Researcher: A loop glutamate, in a run of two, marks the site on our target, the thiosulfate sulfurtransferase GlpE from Psychromonas.

The target sequence is: MSTFKLIEIAETKQRLQSEEAILVDTRDQQSFAADHVKGAFNLNNDTLKEFVDAVEFETPVFVVCYHGNSSKGVAQYLAEQGYEDTYSVEGGMTLWRELFPVESEAKL

The starting nanobody is: QLQLVESGGGLVQAGGSMRLSCAASGTIVLLVVGWHRQAPGKQRELVAKIFTVFTTYDDSVKGRFTISRDNTKNTVYLQMNSLKVEDTAVYYCAASPRRYKSEPYWGQGTQVTVSS

The two are predicted to dock like this:
């Protein structure tokens, strides 16, 4: 049975910088635009096909949400789709933005 | 079809700096984007590439060139410092939606000429 792993924010950041890996952010578009991790992809029902078409199964995928709870369900879904190295990021964006810099698409 | 347009090339003296831009007609956040260069009579070679925040460089440019991206502008940059005459080439931007299955999208290229 394919399943996901848990990962802490600092290790996620280190891995994103040291290998070809991707962070997906499952929050709503307004929250993503207001702040997000540099290089993150906003994953939702409208963008899922684009993600699957572009990101190969052996790519490590880290899933972040608001607090680290709903990202478990999305990480599990991706693992079941065939992604071989999937993670739910503990603490979500609420904790991430307290620890590390974030970017904005919209003017604050 | 994704379109890529390079800009920023030109004539520069050795030791100088130049910044190239690659503007994409659509989102590049999920793509591997790279800069390649081709000098007269030589094969096109990879200079630098970026996927999300992970970057790699050819040994000949490490410490002198920096690749970066701005996903909100769908643009990838190549900052070239301490330029040498051997950096003279046409620089091409390339983006790959699937790293192992399809040909990259290519830009038209921009000429960089480094004079001594």
């Amino acid at each position: 049975m394919s399943t996901f792993k848990l990962i802490e924010i600092a290790e996620t950041k280190q891995r994103l910088q040291s290998e070809e890996a991707i962070l997906v952010d499952t929050r709503d578009q307004q929250s993503f635009a207001a702040d997000h991790v540099k290089g993150a992809f906003n994953l939702n029902n409208d963008t899922l096909k684009e993600f699957v078409d572009a990101v190969e199964f052996e790519t490590p995928v880290f899933v972040v949400c608001y607090h680290g709870n709903s990202s478990k369900g999305v990480a599990q879904y991706l693992a079941e789709q065939g992604y071989e190295d999937t993670y739910s990021v503990e603490g979500g964006m609420t904790l991430w933005r307290e620890l590390f810099p974030v970017e904005s698409e919209a003017k604050l | 079809q994704l379109q890529l347009v390079e800009s920023g090339g030109g004539l520069v003296q050795a030791g100088g700096s130049m910044r190239l831009s690659c503007a994409a007609s659509g989102t590049i956040v999920l793509l591997v984007v790279g800069w390649h260069r081709q000098a007269p009579g030589k094969q096109r070679e990879l200079v630098a590439k970026i996927f999300t925040v992970f970057t790699t460089y050819d040994d000949s440019v490490k410490g002198r060139f920096t690749i970066s991206r701005d996903n909100t502008k769908n643009t990838v940059y190549l900052q070239m410092n301490s330029l040498k005459v051997e950096d003279t080439a046409v620089y091409y931007c390339a983006a790959s939606p699937r790293r192992y299955k399809s040909e990259p999208y290519w830009g038209q290229g921009t000429q960089v000429t480094v004079s001594s």

How do they meet?

Modeller: Every structure here is modelled, and every verdict on binding is a prediction from a computed interface score, not a measurement. Numbering runs sequentially along each chain, without an antibody scheme. The binder's CDR2 lies against that glutamate, target E20, while CDR1 rests on target F41 and a nearby helix.

Researcher: Binder F54, in CDR2, rests against target S18, E19 and E20. What does F54K do?

Modeller: It scores above the start and becomes the running best. Lysine touches the same residues, and its positive charge may suit the two glutamates.

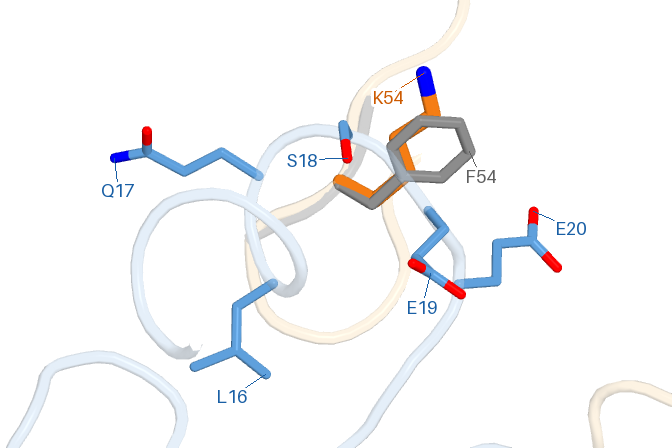
F54K beside target S18, E19 and E20, with the old side chain gray, the new one orange and target residues blue. The close-ups each come from a single predicted structure, whose polar contacts are dashed; the text goes by what most predictions agree on, which may be fewer bonds.

Researcher: What about F51W, K54G and Y100S together? Binder F51 touches target E20, A21 and T59, K54 covers S18 through E20, and Y100 hydrogen-bonds to the target's D53 backbone.

Modeller: That candidate ranks far lower than the running best. The tryptophan hydrogen-bonds to the backbone of target L16 and E19, glycine only grazes L16 and Q17, and serine bonds to E56. Binder R98 loses its salt bridge to E20. CDR2 seems to shift, but this candidate cannot apportion blame.

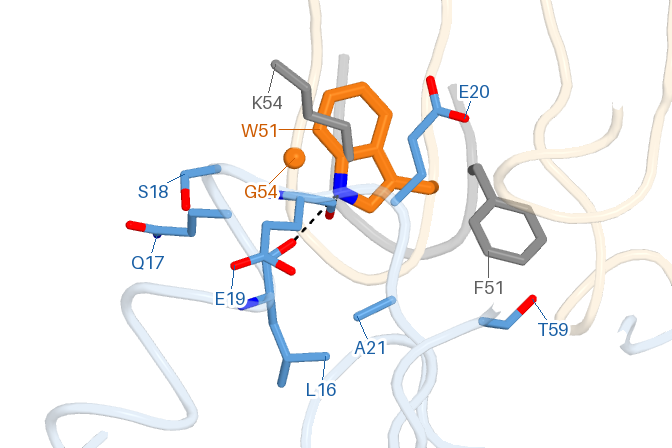
F51W and K54G with target L16 through A21 and T59.

Researcher: And K54G alone, replacing the lysine beside target S18, E19 and E20?

Modeller: It also falls far behind in the prediction. Glycine gives up those contacts, and binder T52 moves from target I22 toward L16 and G39. A substantial side chain at 54 probably helps seat CDR2.

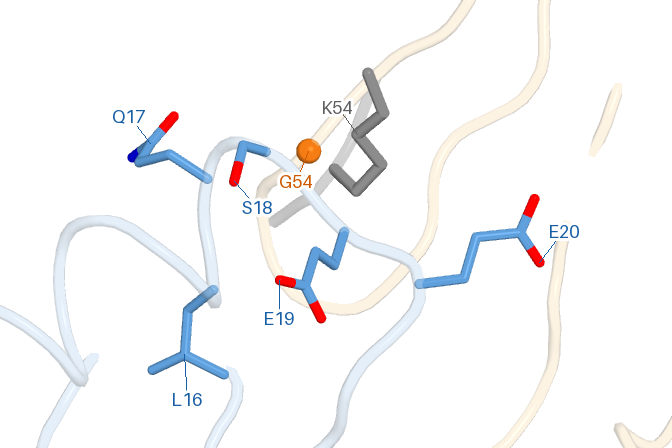
K54G beside target L16 through E20.

Researcher: How do T52S and R98E fare? Binder T52 touches target I22 and hydrogen-bonds to the A21 backbone. R98, in CDR3, forms salt bridges with target E20 and E56 and a hydrogen bond with T59.

Modeller: The pair comes out ahead in the prediction, and both are kept. Serine makes only light contact. Binder E98 sits near the like charge of target E20, yet hydrogen-bonds to T59 and the backbone of A54 and E56. Binder R99 gains bonds to the backbone of target V52 and A54. That backbone pairing may offset the lost salt bridges, though the mutations' shares are not separated here.

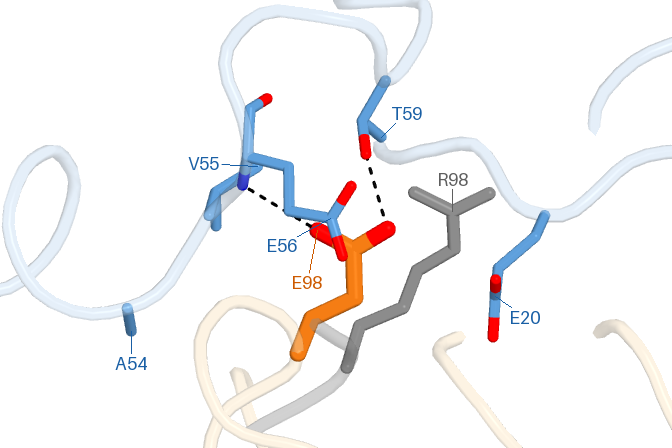
R98E among target E20, A54, E56 and T59.

Researcher: Binder F51, in CDR2, now lies on target E20, A21 and I22. What happens with F51Y?

Modeller: The candidate is far less likely to bind, by the model. It has no reliable placement, so new contacts are unknown. Perhaps the added hydroxyl lacks room or a polar partner.

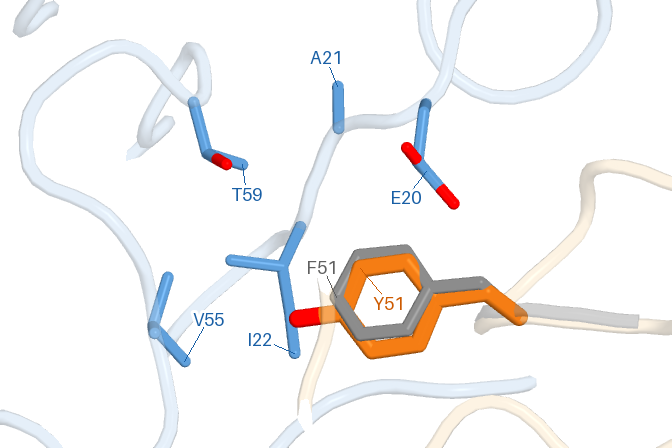
F51Y laid onto the earlier design's pose, near target E20, A21 and I22.

Researcher: In CDR1, V29 leans on target F41. What about V29W?

Modeller: It scores far below the running best. Tryptophan still touches F41, so the contacts don't explain the drop, although its bulk may be awkward.

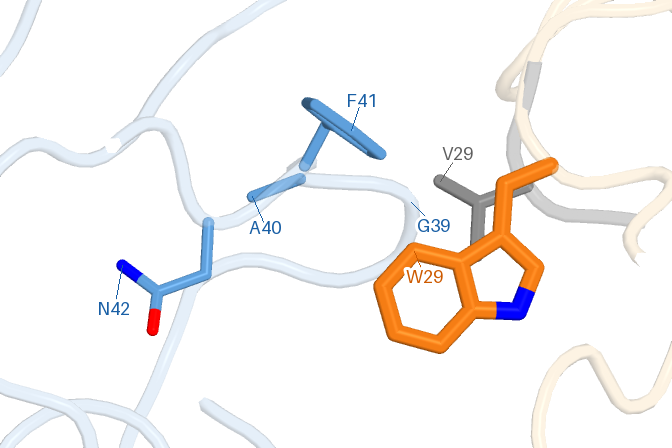
V29W beside target G39 through N42.

Researcher: Suppose F51Y comes with K54F, changing the binder residues that together cover target S18 through I22?

Modeller: That ranks far lower, with no dependable pose. Since F51Y alone does the same, the loss need not come from K54F.

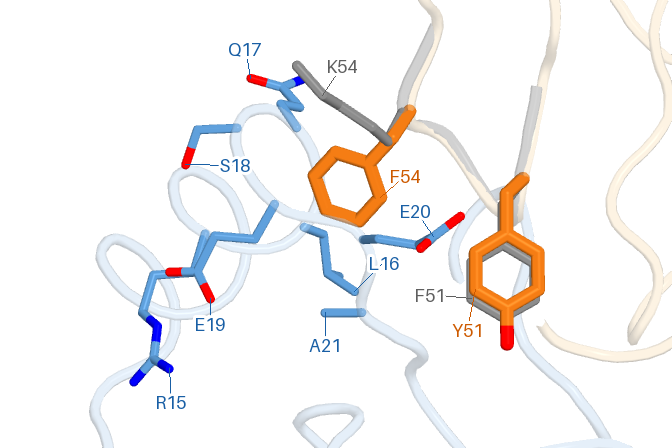
K54F and F51Y laid onto the earlier design's pose, near target R15 through A21.

Researcher: And F51Y and K54F with P97T, where the CDR3 proline touches target A54?

Modeller: This candidate is far inferior to the running best by the score. Its placement is again uncertain, and the shared tyrosine is the likeliest cause.

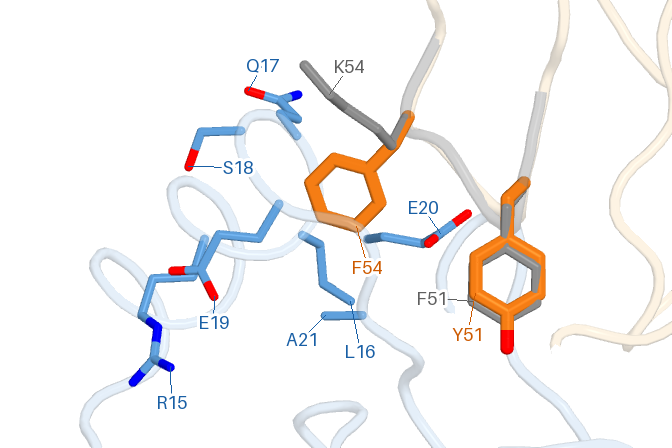
K54F and F51Y from this candidate, overlaid on the earlier design's pose beside target R15 through A21.

Researcher: Binder K101 forms a salt bridge with target E20. How does K101Y compare?

Modeller: It comes out behind in the prediction. Tyrosine instead lies against target E56 and hydrogen-bonds to it, which apparently does not repay the lost charge pair.

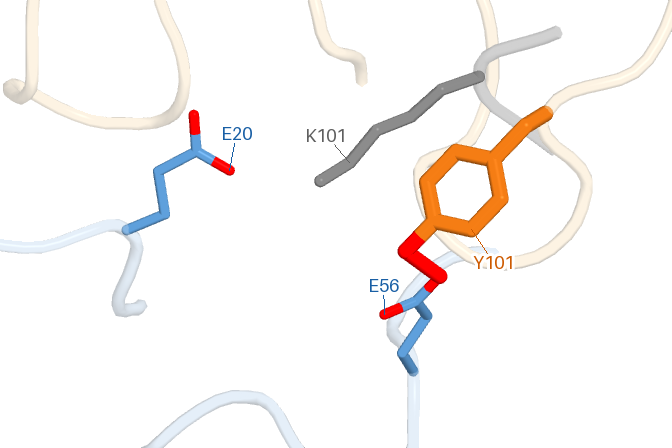
K101Y with target E20 and E56.

Researcher: Binder L30, in CDR1, nestles among the target's F41, E50, F51 and A54. What does L30V do?

Modeller: It ranks far lower. Valine keeps target F41 and A54 and adds V55, but loses the target's E50 and F51. The shorter side chain probably cannot fill this largely hydrophobic patch.

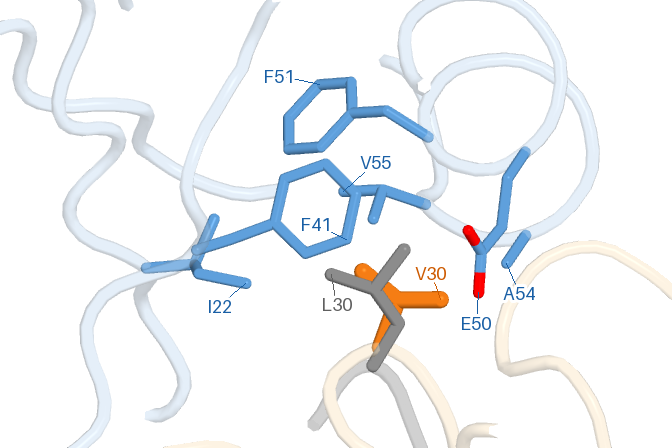
L30V among target F41, E50, F51, A54 and V55.

Researcher: What about P97T alone, at the contact with target A54?

Modeller: It is superior by the score and joins the running best. Threonine keeps that contact, while binder R99 gains packing against target D53 and V55, and binder F51 against T59. Removing the rigid proline may let CDR3 settle closer.

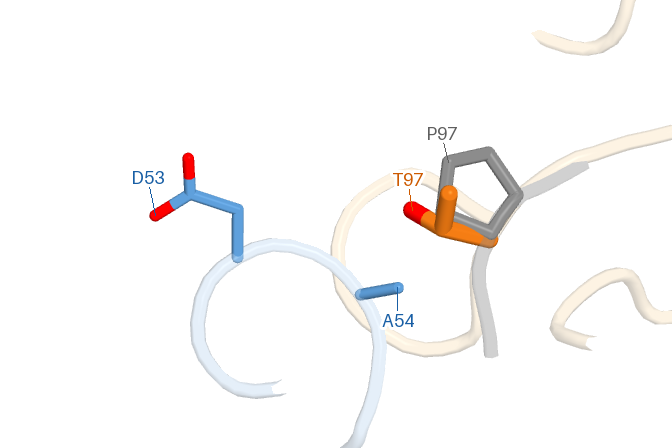
P97T beside target D53 and A54.

Researcher: On that background, binder F51 touches target E20, A21, I22 and T59. How does F51Y fare here?

Modeller: It scores far below the running best. Tyrosine keeps E20 and A21 but loses I22 and T59, suggesting that the hydroxyl prevents the ring from seating fully.

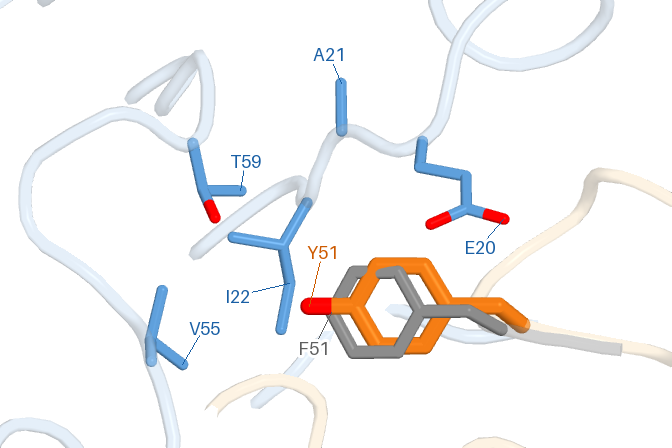
F51Y among target E20, A21, I22 and T59.

Researcher: Binder S52 only brushes target L16, A21, I22 and G39. What if S52T restores the threonine?

Modeller: The candidate is less likely to bind, by the model. Threonine regains its A21 backbone bond and I22 contact, but binder F51 loses target I22 and T59. The extra methyl group may crowd that ring, so a local gain costs more next door.

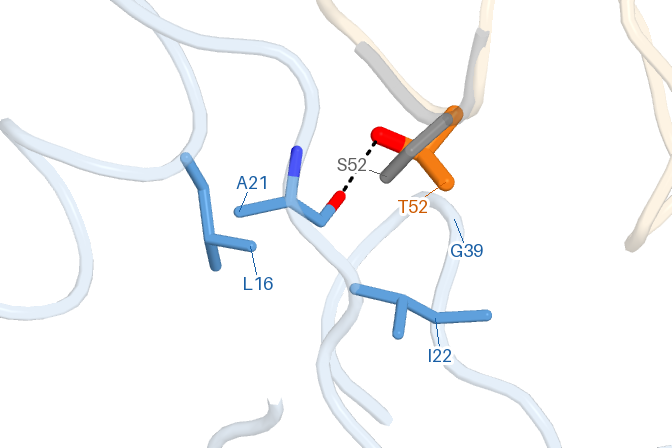
S52T among target L16, A21, I22 and G39.

Researcher: Consider K54F, E98L and P104A. Binder K54 covers target S18 through E20; E98 bonds to target A54, E56 and T59, close to the charges of E20 and E56; and P104 has no lasting target contact.

Modeller: Together they rank higher, and all three carry forward. Phenylalanine covers the same residues as lysine. Leucine keeps the A54 backbone bond and the packing on E56 and T59, while alanine makes no steady contact. Relief of charge repulsion is plausible, but no mutation is isolated, so this does not show that phenylalanine beats lysine.

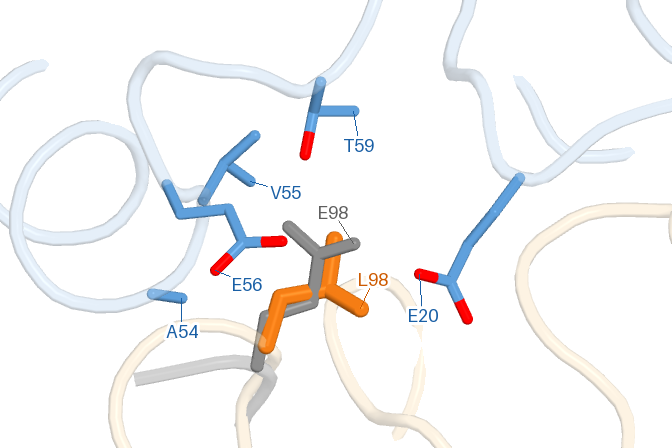
E98L among target E20, A54, E56 and T59.

Researcher: What of L30Y, V53L and R99H? Binder L30 occupies the patch around target F41, V53 touches target L16, Q17 and K38, and R99 runs along target V52 through E56, bonding to the backbone.

Modeller: The prediction puts this candidate far behind, without a trustworthy pose. Larger residues at 30 and 53 might clash, or histidine might lack arginine's reach; these possibilities cannot be separated.

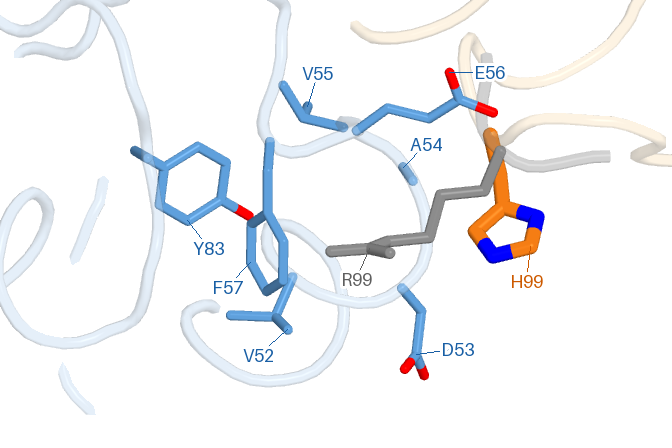
R99H with target V52 through F57 and Y83.

Researcher: And V29A with L98E? Binder V29 touches target F41, while L98 lies against target E56 and T59 and pairs with the A54 backbone.

Modeller: The pair scores below the running best. Alanine scarcely reaches F41. Glutamate adds hydrogen bonds to E56 and T59 but puts negative charge near target E20, and binder K101 loses its salt bridge there. Either mutation could be responsible.

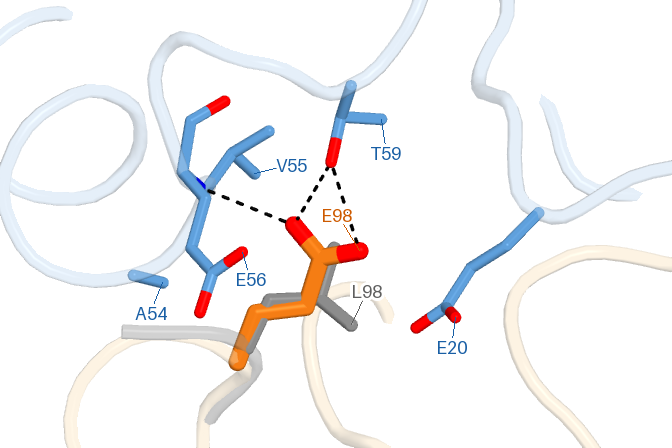
L98E among target E20, A54, E56 and T59.

Researcher: Which candidate is best overall?

Modeller: The one made by K54F, E98L and P104A. Its net changes from the start are T52S, P97T, R98L and P104A. It ranks far higher than the start, and its predicted interface is confident.

Its sequence is: QLQLVESGGGLVQAGGSMRLSCAASGTIVLLVVGWHRQAPGKQRELVAKIFSVFTTYDDSVKGRFTISRDNTKNTVYLQMNSLKVEDTAVYYCAASTLRYKSEAYWGQGTQVTVSS

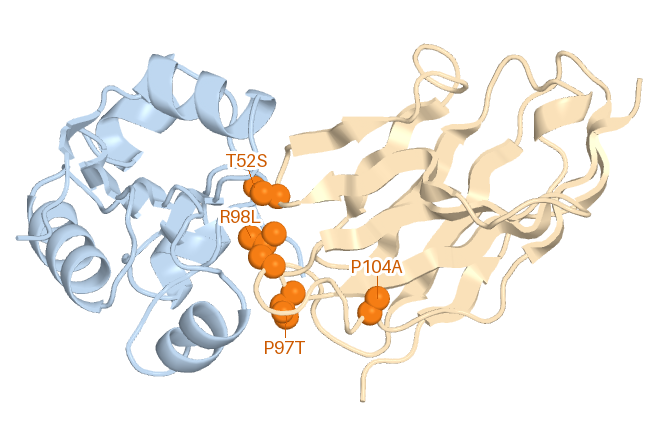
The whole final complex, with the target pale blue, the binder pale orange and side chains that differ from the start as orange spheres.

Researcher: So what does this target want from a binder?

Modeller: The predictions favor closely fitted hydrophobic side chains, despite the site's acidity. In CDR1, that means valine at 29 against target F41 and leucine at 30 reaching the helix. In CDR2, they favor phenylalanine at 51 on target E20 through I22, a small serine at 52, and phenylalanine or lysine at 54. Binder V53 also contributes packing, though it is never varied alone.

In CDR3, they favor threonine at 97 and lysine at 101, paired with target E20. Binder L98 and R99 bond to the target backbone around A54, with their support coming only from combined mutations. The predictions argue against tyrosine at 51, glycine at 54, tryptophan at 29, valine at 30 and, less certainly, a negative charge at 98.